Researcher: How does a small protein grip a patch where exposed nonpolar side chains lie between charged ones? The target is the B chain of Escherichia coli heat-labile enterotoxin IIB, and the binder is an 89-residue minibinder.

Target sequence: KDYPDNVMTAEMRKIAMAAVLSGMRVNMCASPASSPNVIWAIELEAEGSGSGASQFFKDNCNRTTASLVEGVELTKYISDINNNTDGMYVVSSTGGVWRISRA

Starting binder: NYLRDKLKKNGFSEKQIERMINGVINRNKDLSDKQKKEIEEFLENIGEPEKSEKIIEEFIKMAKKKGFSDKQIKRIVVLLVKLLVIAFH

Predicted starting complex, target first:
């Protein structure tokens, strides 16, 4: 399987950082319940796929209240946030912002 | 290569690893070819580290000796820290 396995906060951080370093796009499952929207799942988009998110990823996201966000180029990963929050953030090339919650 | 083996253990493919390493080396456009080669050699020679902080210290020491500017060093360290967190978290 190309998709990193179970969606966990630690794994999501590694995937986000890998995307920023590599320039690869990500697909995300993001909850609209907060501002910025919280990422519930993230994967590196496969190169050459042409379909965006894997079917497994789409199906899992569609079973939730979160929204599928495909093909996002992340340009920043921000981990320098005050000690009392889970403020790890990603920023896209178009200025979108999402938050990765601490476990 | 110790760094690459650790990245594989974290679930990344060979292609993904190559792109991450290239990101550290090539993201900063103000580096000379010689400077890029020196970073590449540094990454290839990372052995089993005592701690990730030691790796950062050794990079800074090498980069200062090789004439990298403080601005160049800061930019690379930001990227290198991400790579090390992915590898050794």
């Amino acid at each position: 399987k190309d998709y990193p396995d179970n969606v966990m906060t630690a794994e999501m951080r590694k995937i986000a950082m890998a995307a920023v370093l590599s320039g690869m796009r990500v697909n995300m499952c993001a909850s609209p319940a907060s501002s910025p929207n919280v990422i519930w799942a993230i994967e590196l988009e496969a190169e050459g796929s042409g379909s965006g998110a894997s079917q497994f990823f789409k199906d899992n996201c569609n079973r939730t209240t979160a929204s599928l966000v495909e093909g996002v180029e992340l340009t920043k990963y921000i981990s320098d946030i005050n000690n009392n929050t889970d403020g790890m953030y990603v920023v896209s090339s178009t200025g979108g912002v999402w938050r990765i919650s601490r476990a | 290569n110790y760094l690459r083996d650790k990245l594989k253990k974290n679930g990344f493919s060979e292609k993904q690893i190559e792109r991450m390493i290239n990101g550290v080396i090539n993201r900063n456009k103000d580096l000379s070819d010689k400077q890029k080669k020196e970073i590449e050699e540094f990454l290839e020679n990372i052995g089993e580290p005592e701690k990730s902080e030691k790796i950062i210290e050794e990079f800074i020491k090498m980069a200062k000796k090789k004439g990298f500017s403080d601005k160049q060093i800061k930019r690379i360290v930001v990227l290198l820290v991400k790579l090390l967190v992915i590898a050794f978290h």

Modeller: All structures and binding outcomes here come from prediction, not measurement. The site centres on a target helix bearing K14, M17, A18, V20, L21 and S22, with M24, L44 and E47 nearby. The binder meets it mainly through helices 2 and 5. Each variant is compared with the template, the best design so far.

Researcher: Does I86→E make the association less stable?

Modeller: Yes, it is predicted to be far less stable. I86, in binder helix 5, rests against target M17 and A18, and the variant has no reliable placement. Burying a carboxylate against those nonpolar groups probably costs too much.

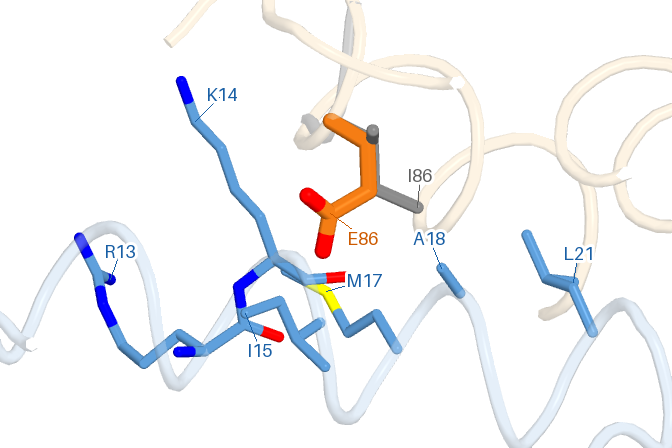
I86→E laid onto the template's pose near target M17 and A18, with the old side chain gray, the new one orange and target residues blue. The close-ups each come from a single predicted structure, whose polar contacts are dashed; the text counts only contacts that most of the models share.

Researcher: How does V85→S stack up against the template?

Modeller: Far behind in predicted binding. V85, also in helix 5, touches target M17, and with serine the complex becomes uncertain. This particular template may depend on valine's extra nonpolar surface.

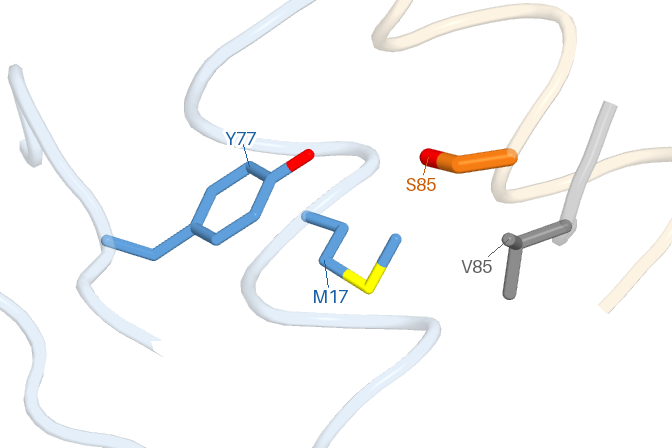
V85→S beside target M17 and Y77.

Researcher: Is L79→Q enhancing, neutral or detrimental for affinity?

Modeller: Detrimental, in the prediction. Binder L79 leans on target L21 from helix 5, while the glutamine variant finds no dependable pose. Losing a leucine pairing may hurt in these surroundings, so the starting design remains the template.

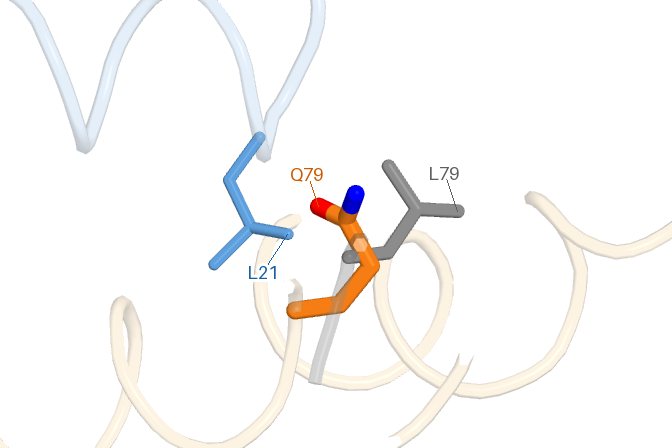
L79→Q beside target L21.

Researcher: Imagine a binder differing only by R19→K/K82→L. How would its affinity compare?

Modeller: Predicted affinity is higher, and both substitutions enter the template. In helix 2, K19 keeps arginine's salt bridge to target E47 and its contacts with S22 and M24, but loses the hydrogen bond to the S22 backbone. In helix 5, L82 meets target M17 and L21 as lysine did. An uncharged side chain plausibly suits those neighbours better, though neither substitution is tested alone.

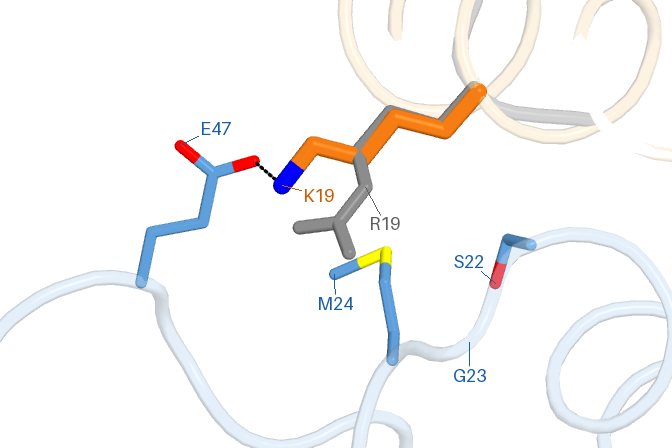
R19→K with target S22, M24 and E47.

Researcher: Does K15→R destabilize the complex?

Modeller: No, computed stability is about the same. Either side chain reaches from binder helix 2 to form a salt bridge with target E47. Arginine adds some packing against it without evident benefit, so K15 stays.

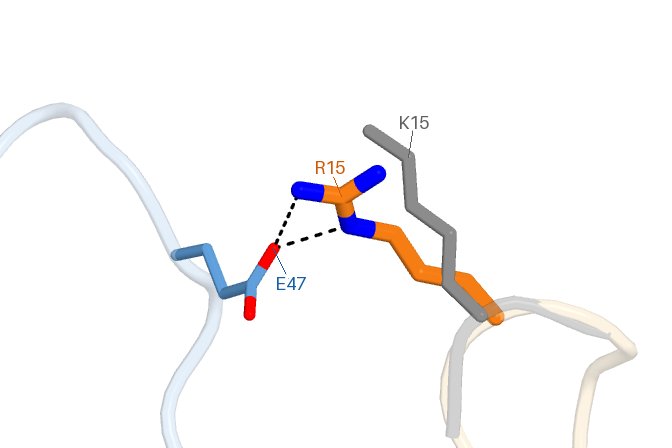
K15→R beside target E47.

Researcher: Where does L79→R/L82→A/L83→V stand against the template?

Modeller: Far behind on predicted binding, with no trustworthy pose. All three binder leucines contact target L21, and L82 also reaches M17. Charging one and shortening two probably strips away much of the nonpolar cover, though their shares cannot be separated.

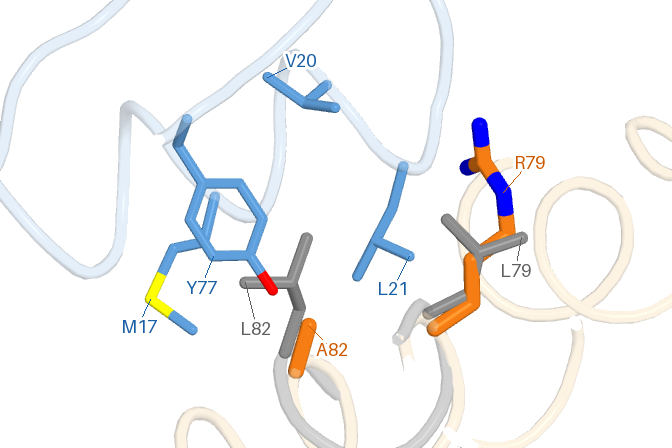
L82→A and L79→R near target M17, V20, L21 and Y77.

Researcher: How would you classify K15→N/R27→E?

Modeller: Strongly detrimental to predicted affinity, leaving the placement unresolved. In helix 2, K15 pairs with target E47 and R27 donates a hydrogen bond to the backbone of target V20. Asparagine cannot form that salt bridge and glutamate cannot donate that bond, so either loss could matter.

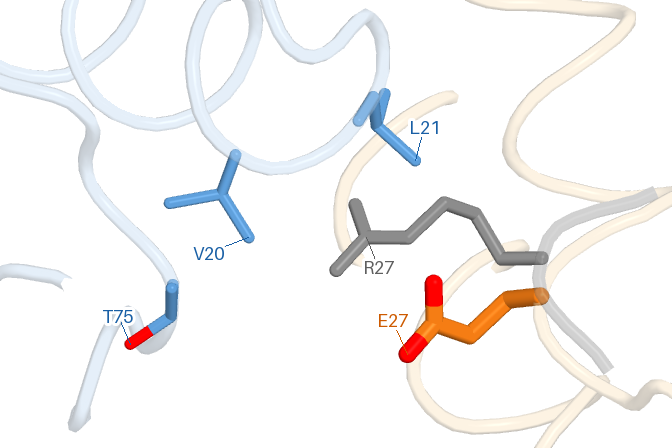
R27→E laid onto the template's pose near target V20, L21 and T75.

Researcher: Suppose the binder carries G23→F/R27→L/I86→Y. What happens to affinity?

Modeller: It is expected to be much lower, and no clear pose emerges. G23, in helix 2, only grazes target L21, so a ring there may lack room. Leucine cannot reproduce R27's hydrogen bond, and tyrosine may crowd target M17 and A18 where I86 fits. Any of these could be responsible.

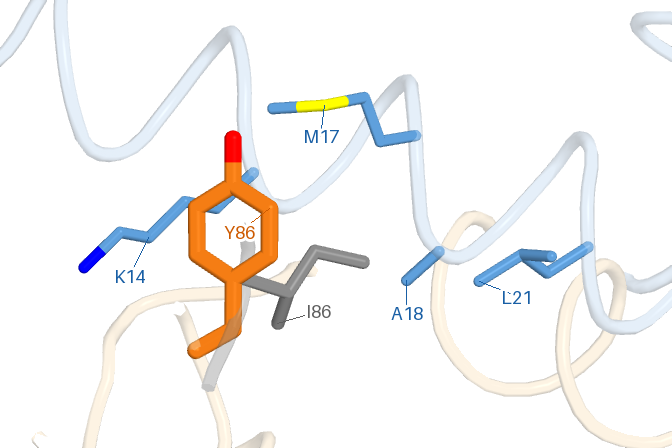
I86→Y laid onto the template's pose near target K14, M17, A18 and L21.

Researcher: Is the association less stable with Q16→E/L79→D/V85→S?

Modeller: No, it is predicted to be more stable, and all three are carried forward. E16, in helix 2, retains glutamine's contacts with target M24 and L44. D79 still touches target L21, and S85 still touches M17. Binder R27 gains packing against L21 and a hydrogen bond to the backbone of target T75.

Serine at 85 and a polar residue at 79 each fared badly in the starting design, so context evidently matters. Perhaps L82 now supplies enough nonpolar contact to allow them, but the gain cannot be assigned to one substitution.

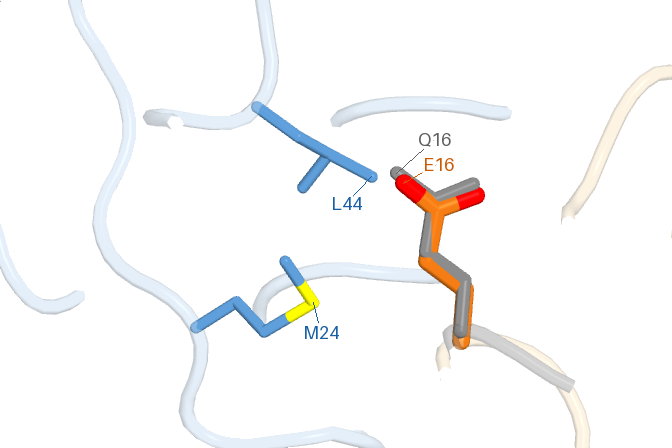
Q16→E with target M24 and L44.

Researcher: How does F12→L/D79→A/L82→S measure up?

Modeller: It trails far behind in predicted binding and has no settled pose. F12, in a binder loop, lies against target A18 and L44. D79 meets L21, and L82 now spans M17, L21 and Y77. All three side chains shrink, and the lost nonpolar surface at 12 and 82 is a plausible cause.

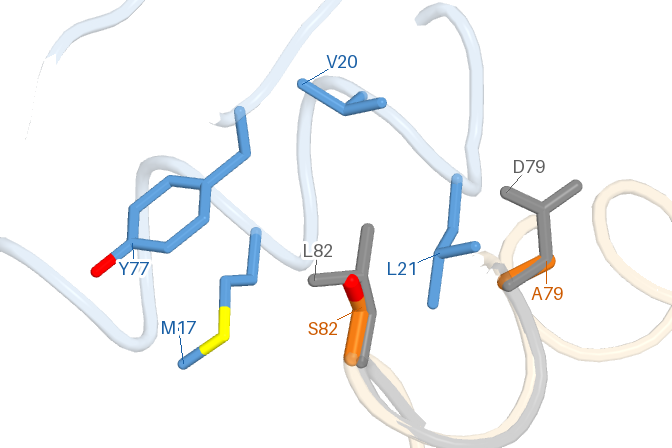
L82→S and D79→A laid onto the template's pose near target M17, V20, L21 and Y77.

Researcher: Would you call E16→Q/D79→E/I86→M enhancing, neutral or detrimental?

Modeller: Highly detrimental by prediction, with the binder's position in doubt. The chemistry changes modestly: 16 returns to an amide beside target M24 and L44, 79 lengthens beside L21, and 86 stays nonpolar. Flexible methionine may fit M17 and A18 less well than branched isoleucine, but that is not isolated.

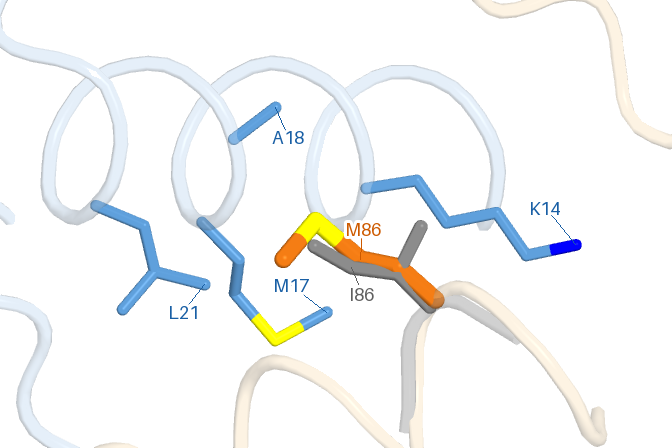
I86→M laid onto the template's pose near target K14, M17, A18 and L21.

Researcher: Picture the template with only E18→D. How does affinity compare?

Modeller: Predicted affinity is roughly unchanged, and E18 stays. Neither acid at this helix 2 position makes a lasting contact with the target, which may be why shortening it matters little.

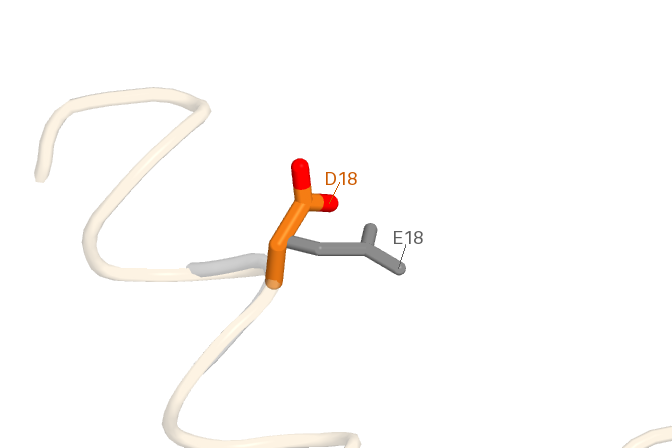
E18→D on the binder, with no target residue close enough to draw.

Researcher: In the current template, does K15→R make the association less stable?

Modeller: No, modelled stability is again about the same. Lysine and arginine both lie against target E47 and form the salt bridge, suggesting that either positive group serves. The template keeps lysine.

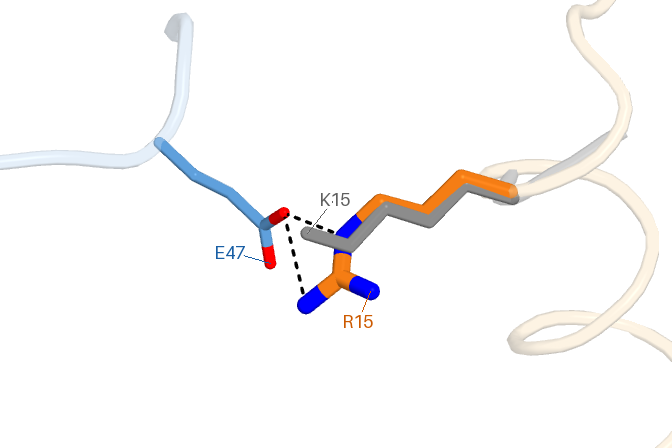
K15→R next to target E47.

Researcher: How does F12→K/M20→D/I86→R fare against the template?

Modeller: Far behind in computed binding, without a credible pose. Binder F12, M20 and I86 surround target A18, while also reaching L44, L21 and M17 respectively. Three charges in this nonpolar cluster would probably be costly to bury.

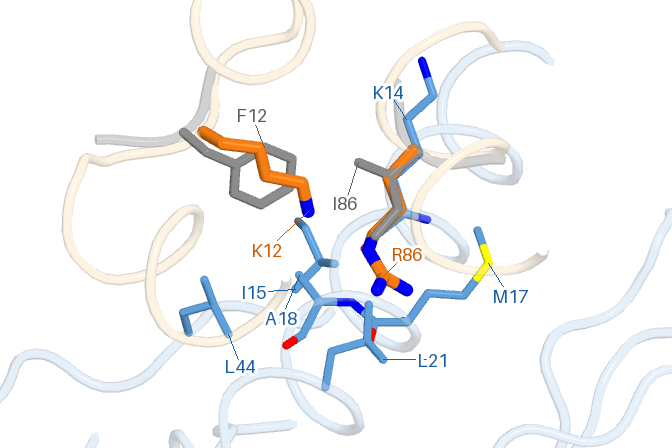
I86→R and F12→K laid onto the template's pose near target M17, A18, L21 and L44.

Researcher: What class of effect does D79→S/S85→P have?

Modeller: A severely detrimental one for predicted affinity, with no definite pose. D79 and S85 touch target L21 and M17 respectively. Proline lacks the backbone NH that a helix needs and could distort helix 5 beside I86, although the serine at 79 may also contribute.

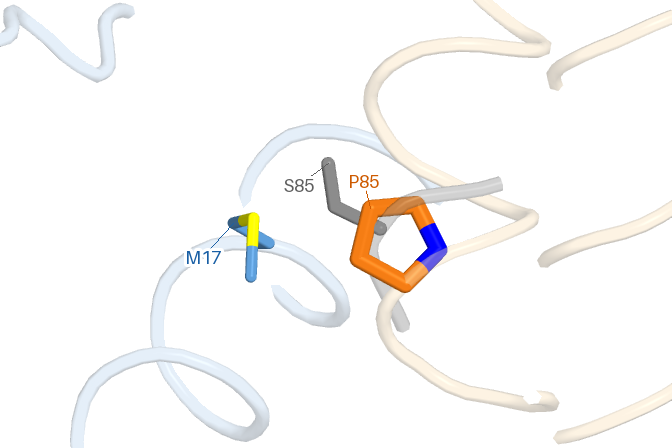
S85→P beside target M17.

Researcher: Imagine changing only V81→D. How would affinity compare?

Modeller: It is predicted to be higher, so D81 joins the template. Neither valine nor aspartate at this helix 5 position touches the target consistently, and the contacts do not explain the gain.

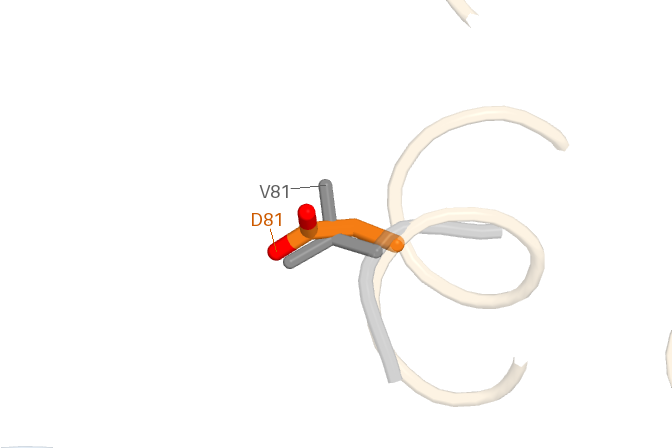
V81→D on the binder, with no target residue close enough to draw.

Researcher: Does D79→M/I86→F weaken the association?

Modeller: Yes, predicted stability falls sharply and the pose becomes unreliable. D79 borders target L21, and I86 sits on M17 and A18. Both replacements are nonpolar, so greasiness alone seems insufficient. The ring may be too bulky at 86, though the methionine could share the blame.

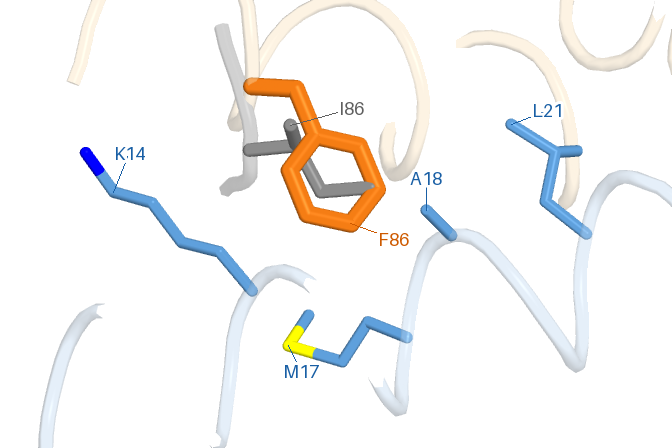
D79→M/I86→F at position 86, with target K14, M17, A18 and L21.

Researcher: How does M20→Q compare with the template?

Modeller: Far behind in predicted binding, with no convincing placement. M20 extends from helix 2 onto target A18 and L21. Glutamine is similar in length, which suggests that its polar amide is what this spot cannot accommodate.

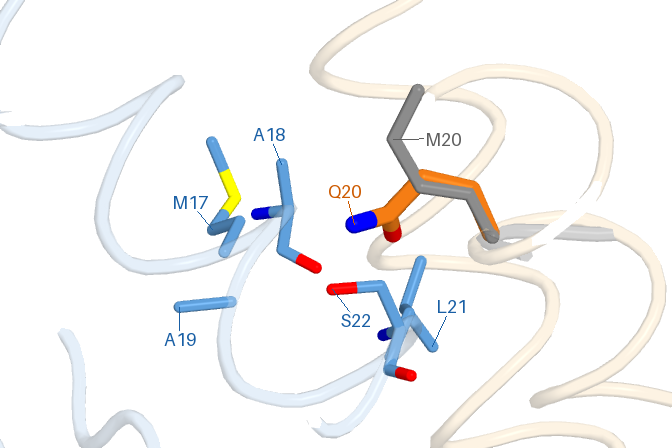
M20→Q laid onto the template's pose near target M17, A18, L21 and S22.

Researcher: Which design is best overall?

Modeller: The template carrying Q16→E/R19→K/L79→D/V81→D/K82→L/V85→S. Its predicted binding is far better than that of the start, and its interface is modelled with confidence.

Final binder: NYLRDKLKKNGFSEKEIEKMINGVINRNKDLSDKQKKEIEEFLENIGEPEKSEKIIEEFIKMAKKKGFSDKQIKRIVVDLDLLLSIAFH

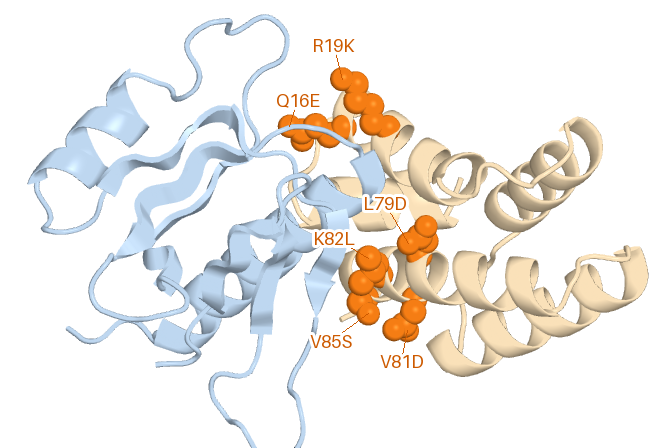
The whole final complex, with the target pale blue, the binder pale orange and side chains that differ from the start as orange spheres.

Researcher: What does this target want from a binder?

Modeller: The predictions favor close nonpolar cover over target M17, A18 and L21, supplied by binder F12, M20, L82, L83 and I86. The clearest evidence is at 20 and 86, where single polar or charged substitutions are very damaging. Every variant replacing I86 fares much worse, though most carry other changes. Support for F12, L82 and L83 comes from combined substitutions.

Around that core, the favored design has positive side chains at 15 and 19 facing target E47, with lysine or arginine serving at 15. Binder N10 hydrogen-bonds to target K14, and R27 to the V20 backbone. E16, D79 and S85 are favored as a set in a binder that already has L82, and D81 helps for reasons the contacts leave open.

The predictions argue against putting charges or amides in the core, shrinking its leucines, placing rings at 86 or introducing proline into helix 5. At 79 and 85, judge a polar residue together with its neighbours.